# Design review: a minibinder for a Microbacterium oxidase-family protein

The target was a pyridoxamine 5'-phosphate oxidase family protein from Microbacterium, or possibly one domain of it.

Target sequence: MIRTLSEQESLDLLPSASVGRLGFVDGGEVQIIPANYTVEDRGVLVVRTSSDGILSRLAHASPRVAFEVDYHDDHRGVGWSVLMNGSLRAVDDDEESPHVDSHRVIPWAGTSRTLRLRFRAQRVTGRQVRRVRDPLAEDD

Starting sequence of the 80-residue minibinder: HIEFSDEEERFLRILRRELRRLEERGASIPEVAQRALRMTKAHARLFSEGEEEEEREEERLRDAVERILVEVQREVREEQ

Predicted starting complex, target first:
Amino acid sequence: MIRTLSEQESLDLLPSASVGRLGFVDGGEVQIIPANYTVEDRGVLVVRTSSDGILSRLAHASPRVAFEVDYHDDHRGVGWSVLMNGSLRAVDDDEESPHVDSHRVIPWAGTSRTLRLRFRAQRVTGRQVRRVRDPLAEDD
Amino acid sequence: HIEFSDEEERFLRILRRELRRLEERGASIPEVAQRALRMTKAHARLFSEGEEEEEREEERLRDAVERILVEVQREVREEQ
């Protein structure tokens, strides 16, 4: 069975996972890539992914994107999914560190392929699924 | 003492991590407590088949959640 989750229920599930899927359009083609995330604030995520340039261009344009997170437990037959539609922009290290050596901490960050992005959800759609027990499959 | 299932233990680990993040960012005590309650309710609702089972799961977790709240607050304060 499928149950629709409220926005609050959906957002409260996000700390339960650490990997999601970023969906966006590039060159007229839909792209989906996995990305790690952490919850920064209500409906605001910091997303980390490898980037070779496509995501840098994407973040620079501040585009509308989708971000999806899910979970399932096959043993219990239970799962949930949260789809978010919102905007994405790059995170500068300076935004995280007042008065810290953030500028000096990253001489090697330019050689790292990890790009940090801030995603802000504008619409949240959550669903819970539960496998229905089949009474005809049991012999009591 | 209460024995928790693997799923309940996973939830408590996730909860501790999230509450520590909030404390480290300077969230107020009421804000952290409210987040803990909402996360616990969301967990219980996900893994329960009705309102009565949901309430029982919340009750099962209550003491552990309260303990985590106190422990995280103390640990973050001592690290600062």

The site on the target included a helical stretch from Gln8 to Ser16, a strand carrying Thr38 to Glu40, and further strands bearing Tyr71, Val78, Trp80, Gln128 and Arg130. Loops contributed Leu5, Ala17 and Arg76.

All structures and outcomes here were computed, and none was tested by experiment. Each trial mutated the best design so far, called the parent, and was compared with it.

## The end of helix 2 and the length of helix 1

Trial 1 changed arginine 45 to phenylalanine and was flagged for a predicted loss of affinity. The mutation replaced a positive charge on the binder's helix 2 with an aromatic ring. Neither the starting design nor the variant could be placed reliably on the target, so no contact explained the loss.

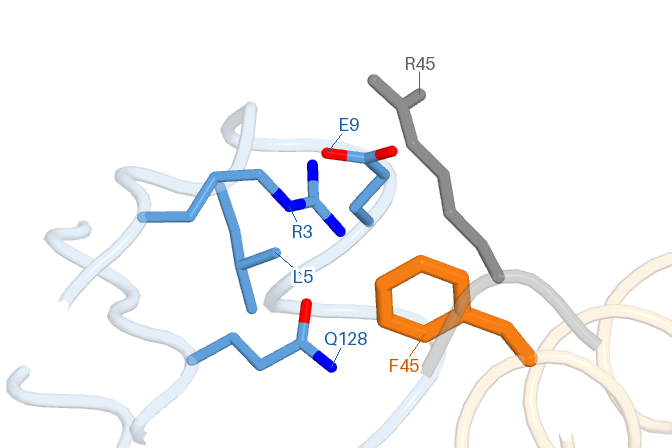
Arginine 45 (gray, old) to phenylalanine (orange, new), with target Arg3, Leu5, Glu9 and Gln128 in blue. These views use one predicted model apiece and draw its polar contacts as dashes; some don't hold up in repeat predictions, and the text doesn't count them.

In trial 2, arginine 10 to isoleucine and arginine 21 to lysine brought predicted binding down against the parent. One mutation removed a charge from helix 1, while the other kept a charge on a shorter side chain. The binder's placement remained uncertain, and the two effects could not be separated.

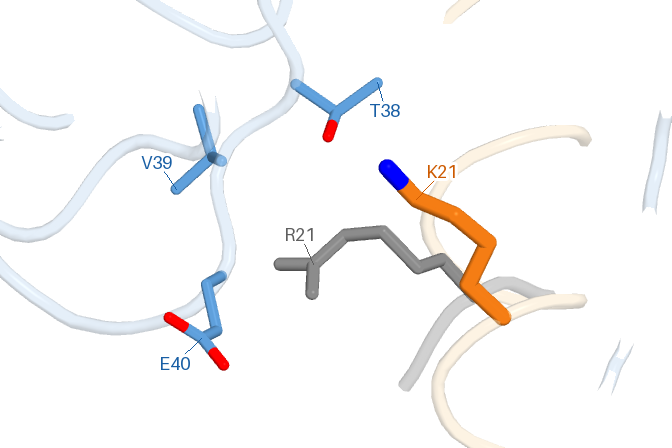
Arginine 21 to lysine, with target Thr38, Val39 and Glu40.

For this binder, arginine 21 to asparagine in trial 3 was predicted to be roughly neutral. A short, uncharged amide served about as well as the long cation, but without a dependable model of the complex this said little about the position. The starting design remained the parent.

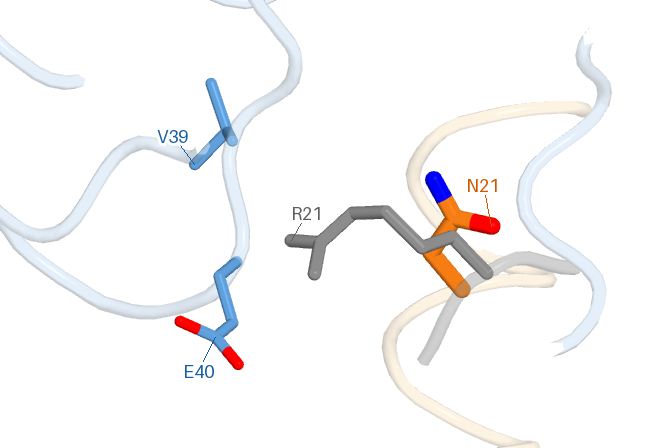
Arginine 21 to asparagine, with target Val39 and Glu40.

Trial 4, phenylalanine 47 to tryptophan, came back with little change in computed affinity. This variant could be placed, with its indole against target Tyr71, Asp73, Arg76 and Val78 and a backbone hydrogen bond to target Arg130. The patch appeared to have room for a large ring, but the contacts brought no advantage and the mutation was not kept.

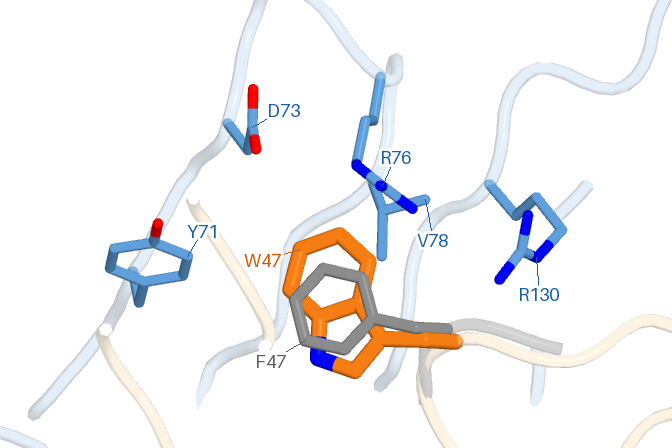
Phenylalanine 47 to tryptophan, with target Tyr71, Asp73, Arg76, Val78 and Arg130.

In trial 5, glutamate 18 to alanine lowered modelled binding relative to the parent. It cut an acidic side chain on helix 1 back to a methyl group. Neither design had a well-defined position on the target, which left the cause open.

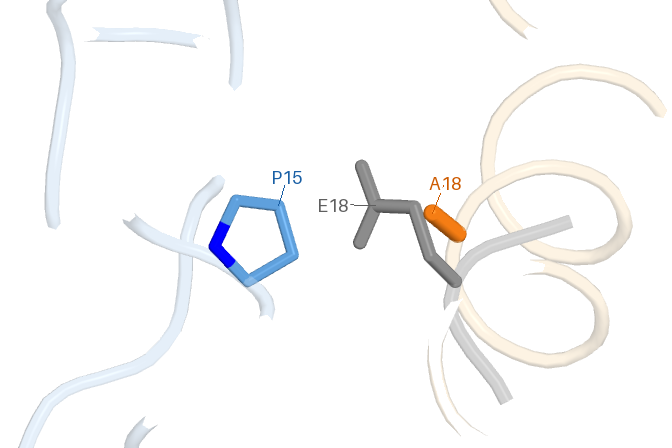
Glutamate 18 to alanine, with target Pro15.

Leucine 46 to isoleucine, in trial 6, was predicted to help binding greatly, and the variant became the parent. Where the leucine design had lacked a settled placement, binder Ile46 nestled among target Leu5, Leu13, Trp80 and Gln128, with backbone hydrogen bonds to Gln128 and Arg130. The two side chains are isomers, but isoleucine branches closer to the backbone. That shape probably suited this largely hydrophobic pocket, and may have helped align the main chain with the target's strand.

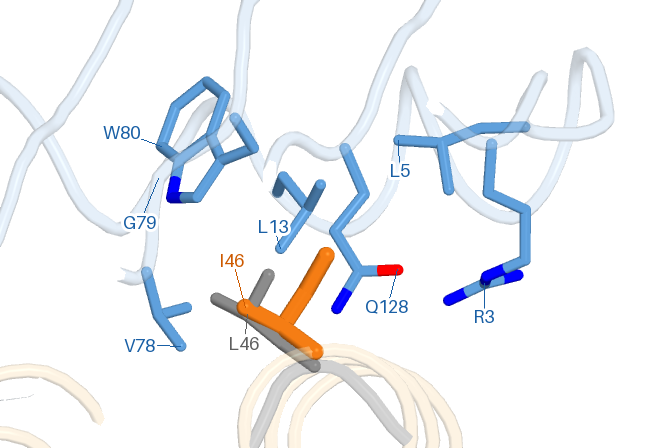
Leucine 46 to isoleucine, with target Arg3, Leu5, Leu13, Val78, Gly79, Trp80 and Gln128.

## Along the target's helix and neighbouring strand

Trial 7, arginine 21 to methionine, was flagged for lower predicted affinity. In the new parent, the arginine had donated a hydrogen bond to the backbone of target Val39, whereas methionine only rested against target Thr38. Losing that donor plausibly mattered now that the binder had a defined seat. A new contact between binder Glu7 and target Tyr71 did not compensate, nor did the separation of binder Arg38 from the like-charged target Arg42.

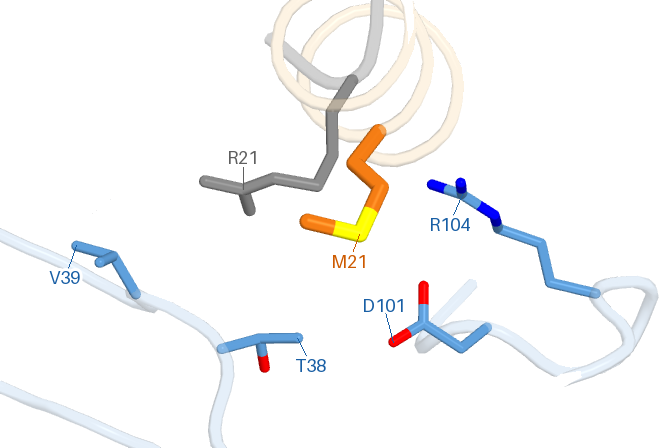
Arginine 21 to methionine, with target Thr38, Val39, Asp101 and Arg104.

In trial 8, isoleucine 14 to proline sent computed binding far below the parent's. Both residues touched target Ser16, and binder Glu7 even gained a salt bridge to target Arg76, so the contacts did not account for the drop. Proline lacks the backbone amide hydrogen that a helix relies on, and it probably disturbed helix 1.

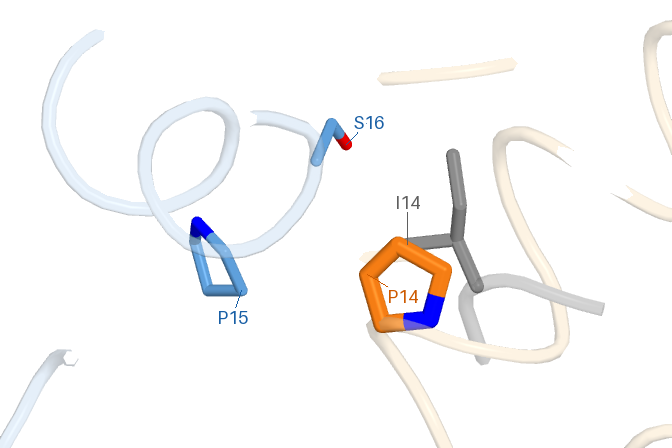
Isoleucine 14 to proline, with target Pro15 and Ser16.

Glutamate 18 to valine with methionine 39 to glutamine, in trial 9, was predicted to hinder binding severely. Both original residues had leaned on target Pro15, one from each binder helix, and the variant could no longer be positioned with confidence. Glutamine may have been too polar for the proline ring, or valine a poor fit in the helix, but neither was tested alone.

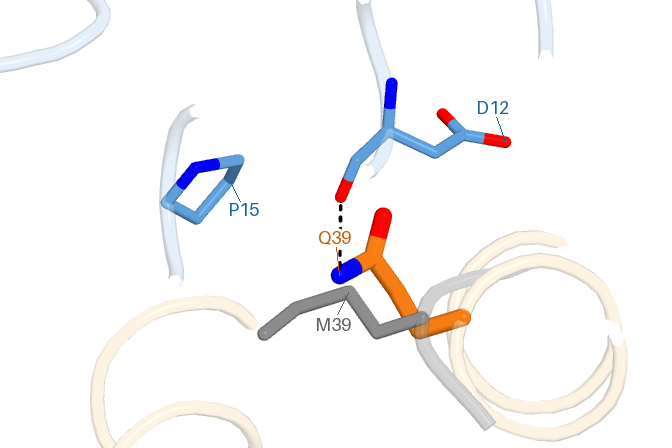
Methionine 39 to glutamine, with target Asp12 and Pro15.

Trial 10 paired arginine 38 to histidine with glutamate 49 to asparagine, and the prediction was a loss of affinity. Binder Arg38 had lain against target Asp12, though near the positive target Arg42, while histidine only grazed target Gln8 and Asp12. Binder Glu49 had formed a salt bridge with target Arg130, which the neutral asparagine hardly reached. Either shortened side chain could have been responsible.

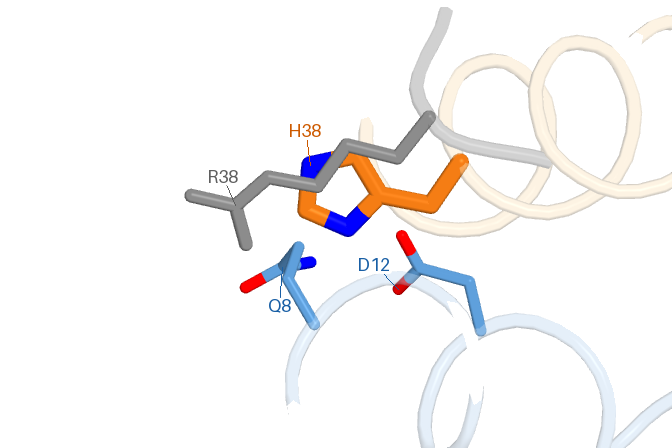
Arginine 38 to histidine, with target Gln8 and Asp12.

## Around the target's Arg76 loop

In trial 11, glutamate 7 to asparagine raised predicted binding over the parent and was carried forward. Old and new side chains both lay against target Arg76, but the neighbouring binder Asp6 gained a salt bridge to that arginine. The benefit may therefore have been indirect, with the removal of one acid letting another pair with the target's charge.

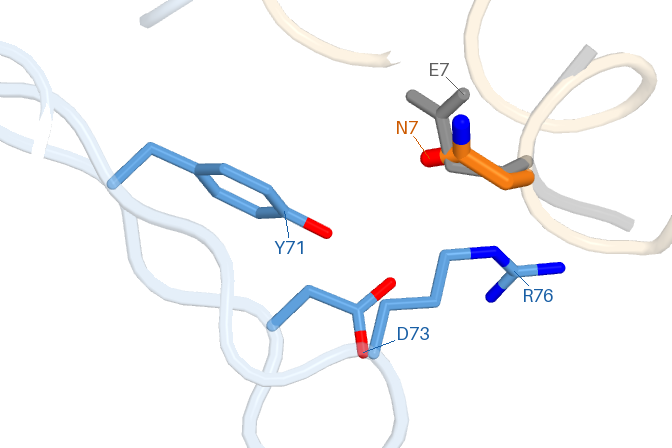
Glutamate 7 to asparagine, with target Tyr71, Asp73 and Arg76.

Serine 5 to aspartate and leucine 22 to methionine, in trial 12, together helped modelled binding, and both were kept. The serine, in the loop before helix 1, had only brushed target Arg76, whereas aspartate formed a salt bridge with it. Binder residue 22 made no lasting target contact in either form. The new charge pair was the likelier cause, although no variant isolated it.

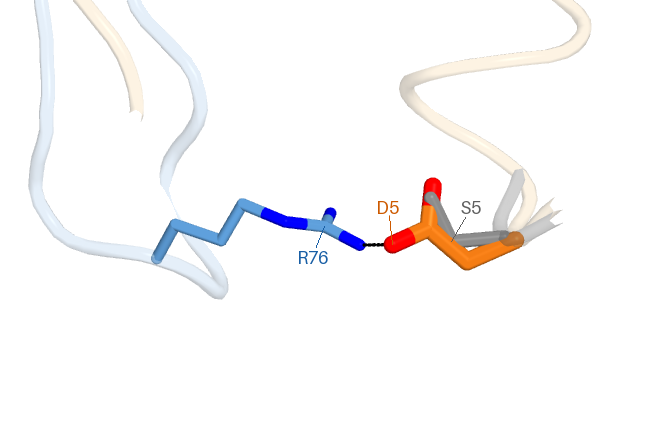
Serine 5 to aspartate, with target Arg76.

Trial 13, phenylalanine 47 to leucine, drew a flag for a large predicted loss of affinity. The ring had sat against target Tyr71 and Val78, but leucine met target Arg76 instead and made a backbone hydrogen bond to Arg130. Binder Glu49 lost its salt bridge to that same Arg130. New hydrogen bonds from binder Asn7 to target Tyr71 and Asp73 did not make up the difference, suggesting that this patch needed a broad aromatic face.

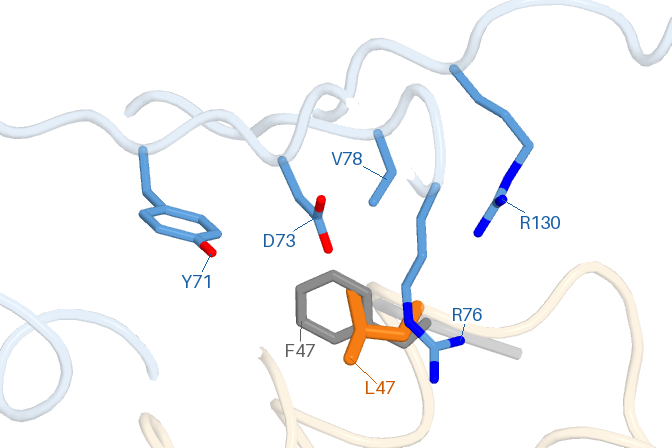
Phenylalanine 47 to leucine, with target Tyr71, Asp73, Arg76, Val78 and Arg130.

## The target's Pro15 surface and Trp80 pocket

In trial 14, isoleucine 14 to alanine and glutamate 18 to histidine moved computed binding up, and the pair entered the parent. Alanine preserved the contact with target Ser16 using less bulk. Histidine kept glutamate's contact with target Pro15 and also reached Val39. Its ring may have suited those nonpolar residues better than a carboxylate had, but the gain could be assigned only to the pair.

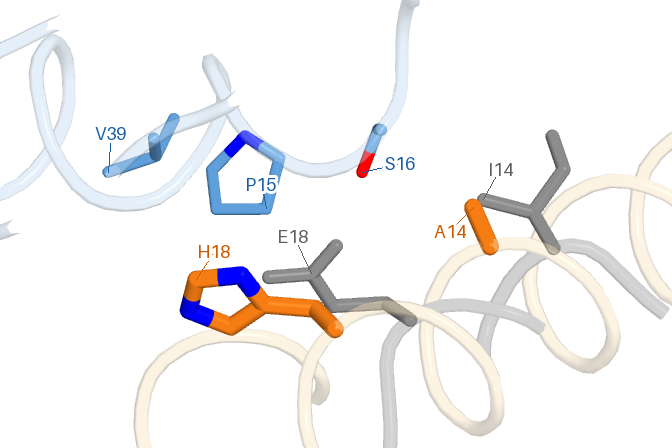
Glutamate 18 to histidine and isoleucine 14 to alanine, with target Pro15, Ser16 and Val39.

For this binder, alanine 14 to valine with phenylalanine 47 to leucine in trial 15 was expected to hinder binding greatly. Valine added target Pro15 to the existing Ser16 contact. Leucine kept target Arg76 and gained a backbone hydrogen bond to Arg130, but gave up the ring's contacts with Tyr71, Val78 and Trp80. Binder Asn7 and Arg38 also came away from target Arg76 and Asp12, respectively. Given trial 13, the missing ring was the probable cause.

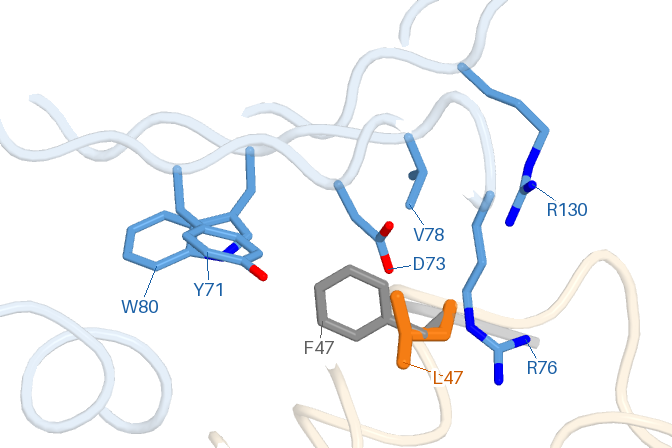
Phenylalanine 47 to leucine, with target Tyr71, Asp73, Arg76, Val78, Trp80 and Arg130.

Trial 16, isoleucine 46 to valine, registered no clear change in predicted affinity, so isoleucine stayed. Valine retained target Leu5, Leu13 and Trp80 and the backbone hydrogen bond to Gln128, while losing the packing against Gln128 and the bond to Arg130. Valine and isoleucine both branch at the beta carbon, unlike leucine, which supported the idea that shape mattered more than size here.

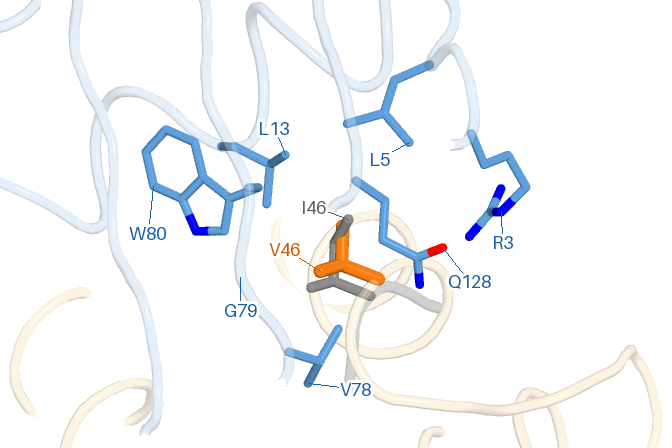
Isoleucine 46 to valine, with target Arg3, Leu5, Leu13, Val78, Gly79, Trp80 and Gln128.

In trial 17, alanine 14 to leucine and arginine 25 to isoleucine left modelled binding level with the parent, and neither was kept. Leucine touched target Ser16 as alanine had, and isoleucine lost the arginine's faint contact with target Val39 and Glu40. Binder Arg17 gained a hydrogen bond to the backbone of target Ala17. Both mutated positions seemed tolerant, although opposing effects could have cancelled.

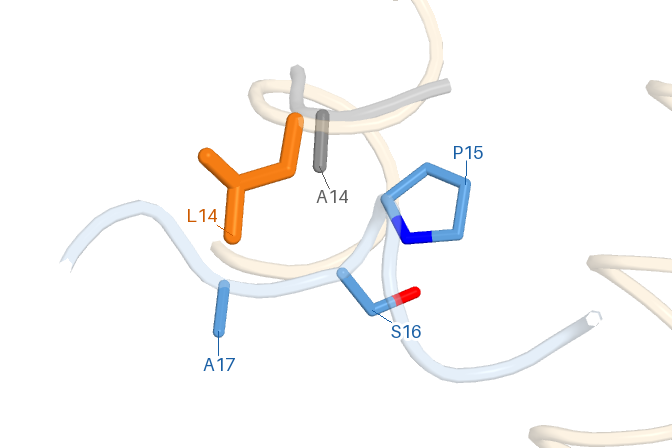
Alanine 14 to leucine, with target Pro15, Ser16 and Ala17.

## The whole interface

The best design came from trial 14, with a confidently modelled interface and predicted binding far better than at the start. Its new residues were Asp5, Asn7, Ala14, His18, Met22 and Ile46.

Final sequence: HIEFDDNEERFLRALRRHLRRMEERGASIPEVAQRALRMTKAHARIFSEGEEEEEREEERLRDAVERILVEVQREVREEQ

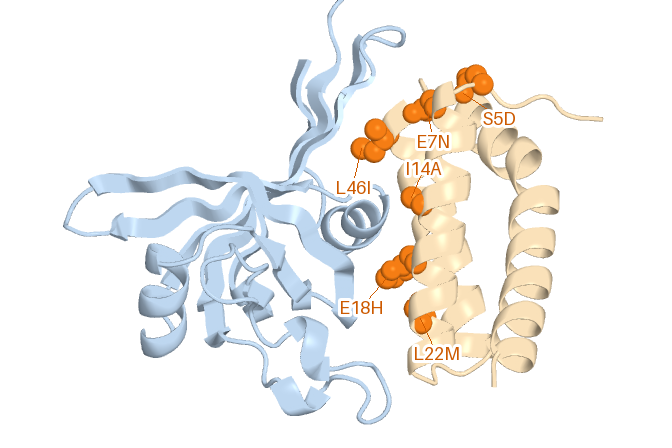
The final complex, with the target pale blue, the binder pale orange and the side chains that differ from the start as orange spheres.

Above all, the predictions favored two adjacent anchors on the binder's helix 2. Position 46 called for a beta-branched hydrophobic residue, isoleucine or valine, against target Leu5, Leu13 and Trp80. Position 47 called for an aromatic ring against target Tyr71 and Val78.

Around these anchors, the favored design set acids at binder positions 5 and 49 against target Arg76 and Arg130, with a neutral asparagine at 7. Binder Arg35 paired with target Asp12, while binder Arg10 and Arg21 hydrogen-bonded to the target's Ser16 backbone and Thr38, respectively. Binder His18 and Met39 covered target Pro15, and position 14 appeared to accept several sizes of aliphatic side chain. Much of this outer pattern rested on paired mutations or on the modelled structure alone.

The predictions argued against leucine at 46 or 47, proline at 14 and methionine at 21. With less certainty about the individual residues, they also discouraged giving up the contacts around target Pro15 or shortening the charged side chains that reached target Asp12 and Arg130.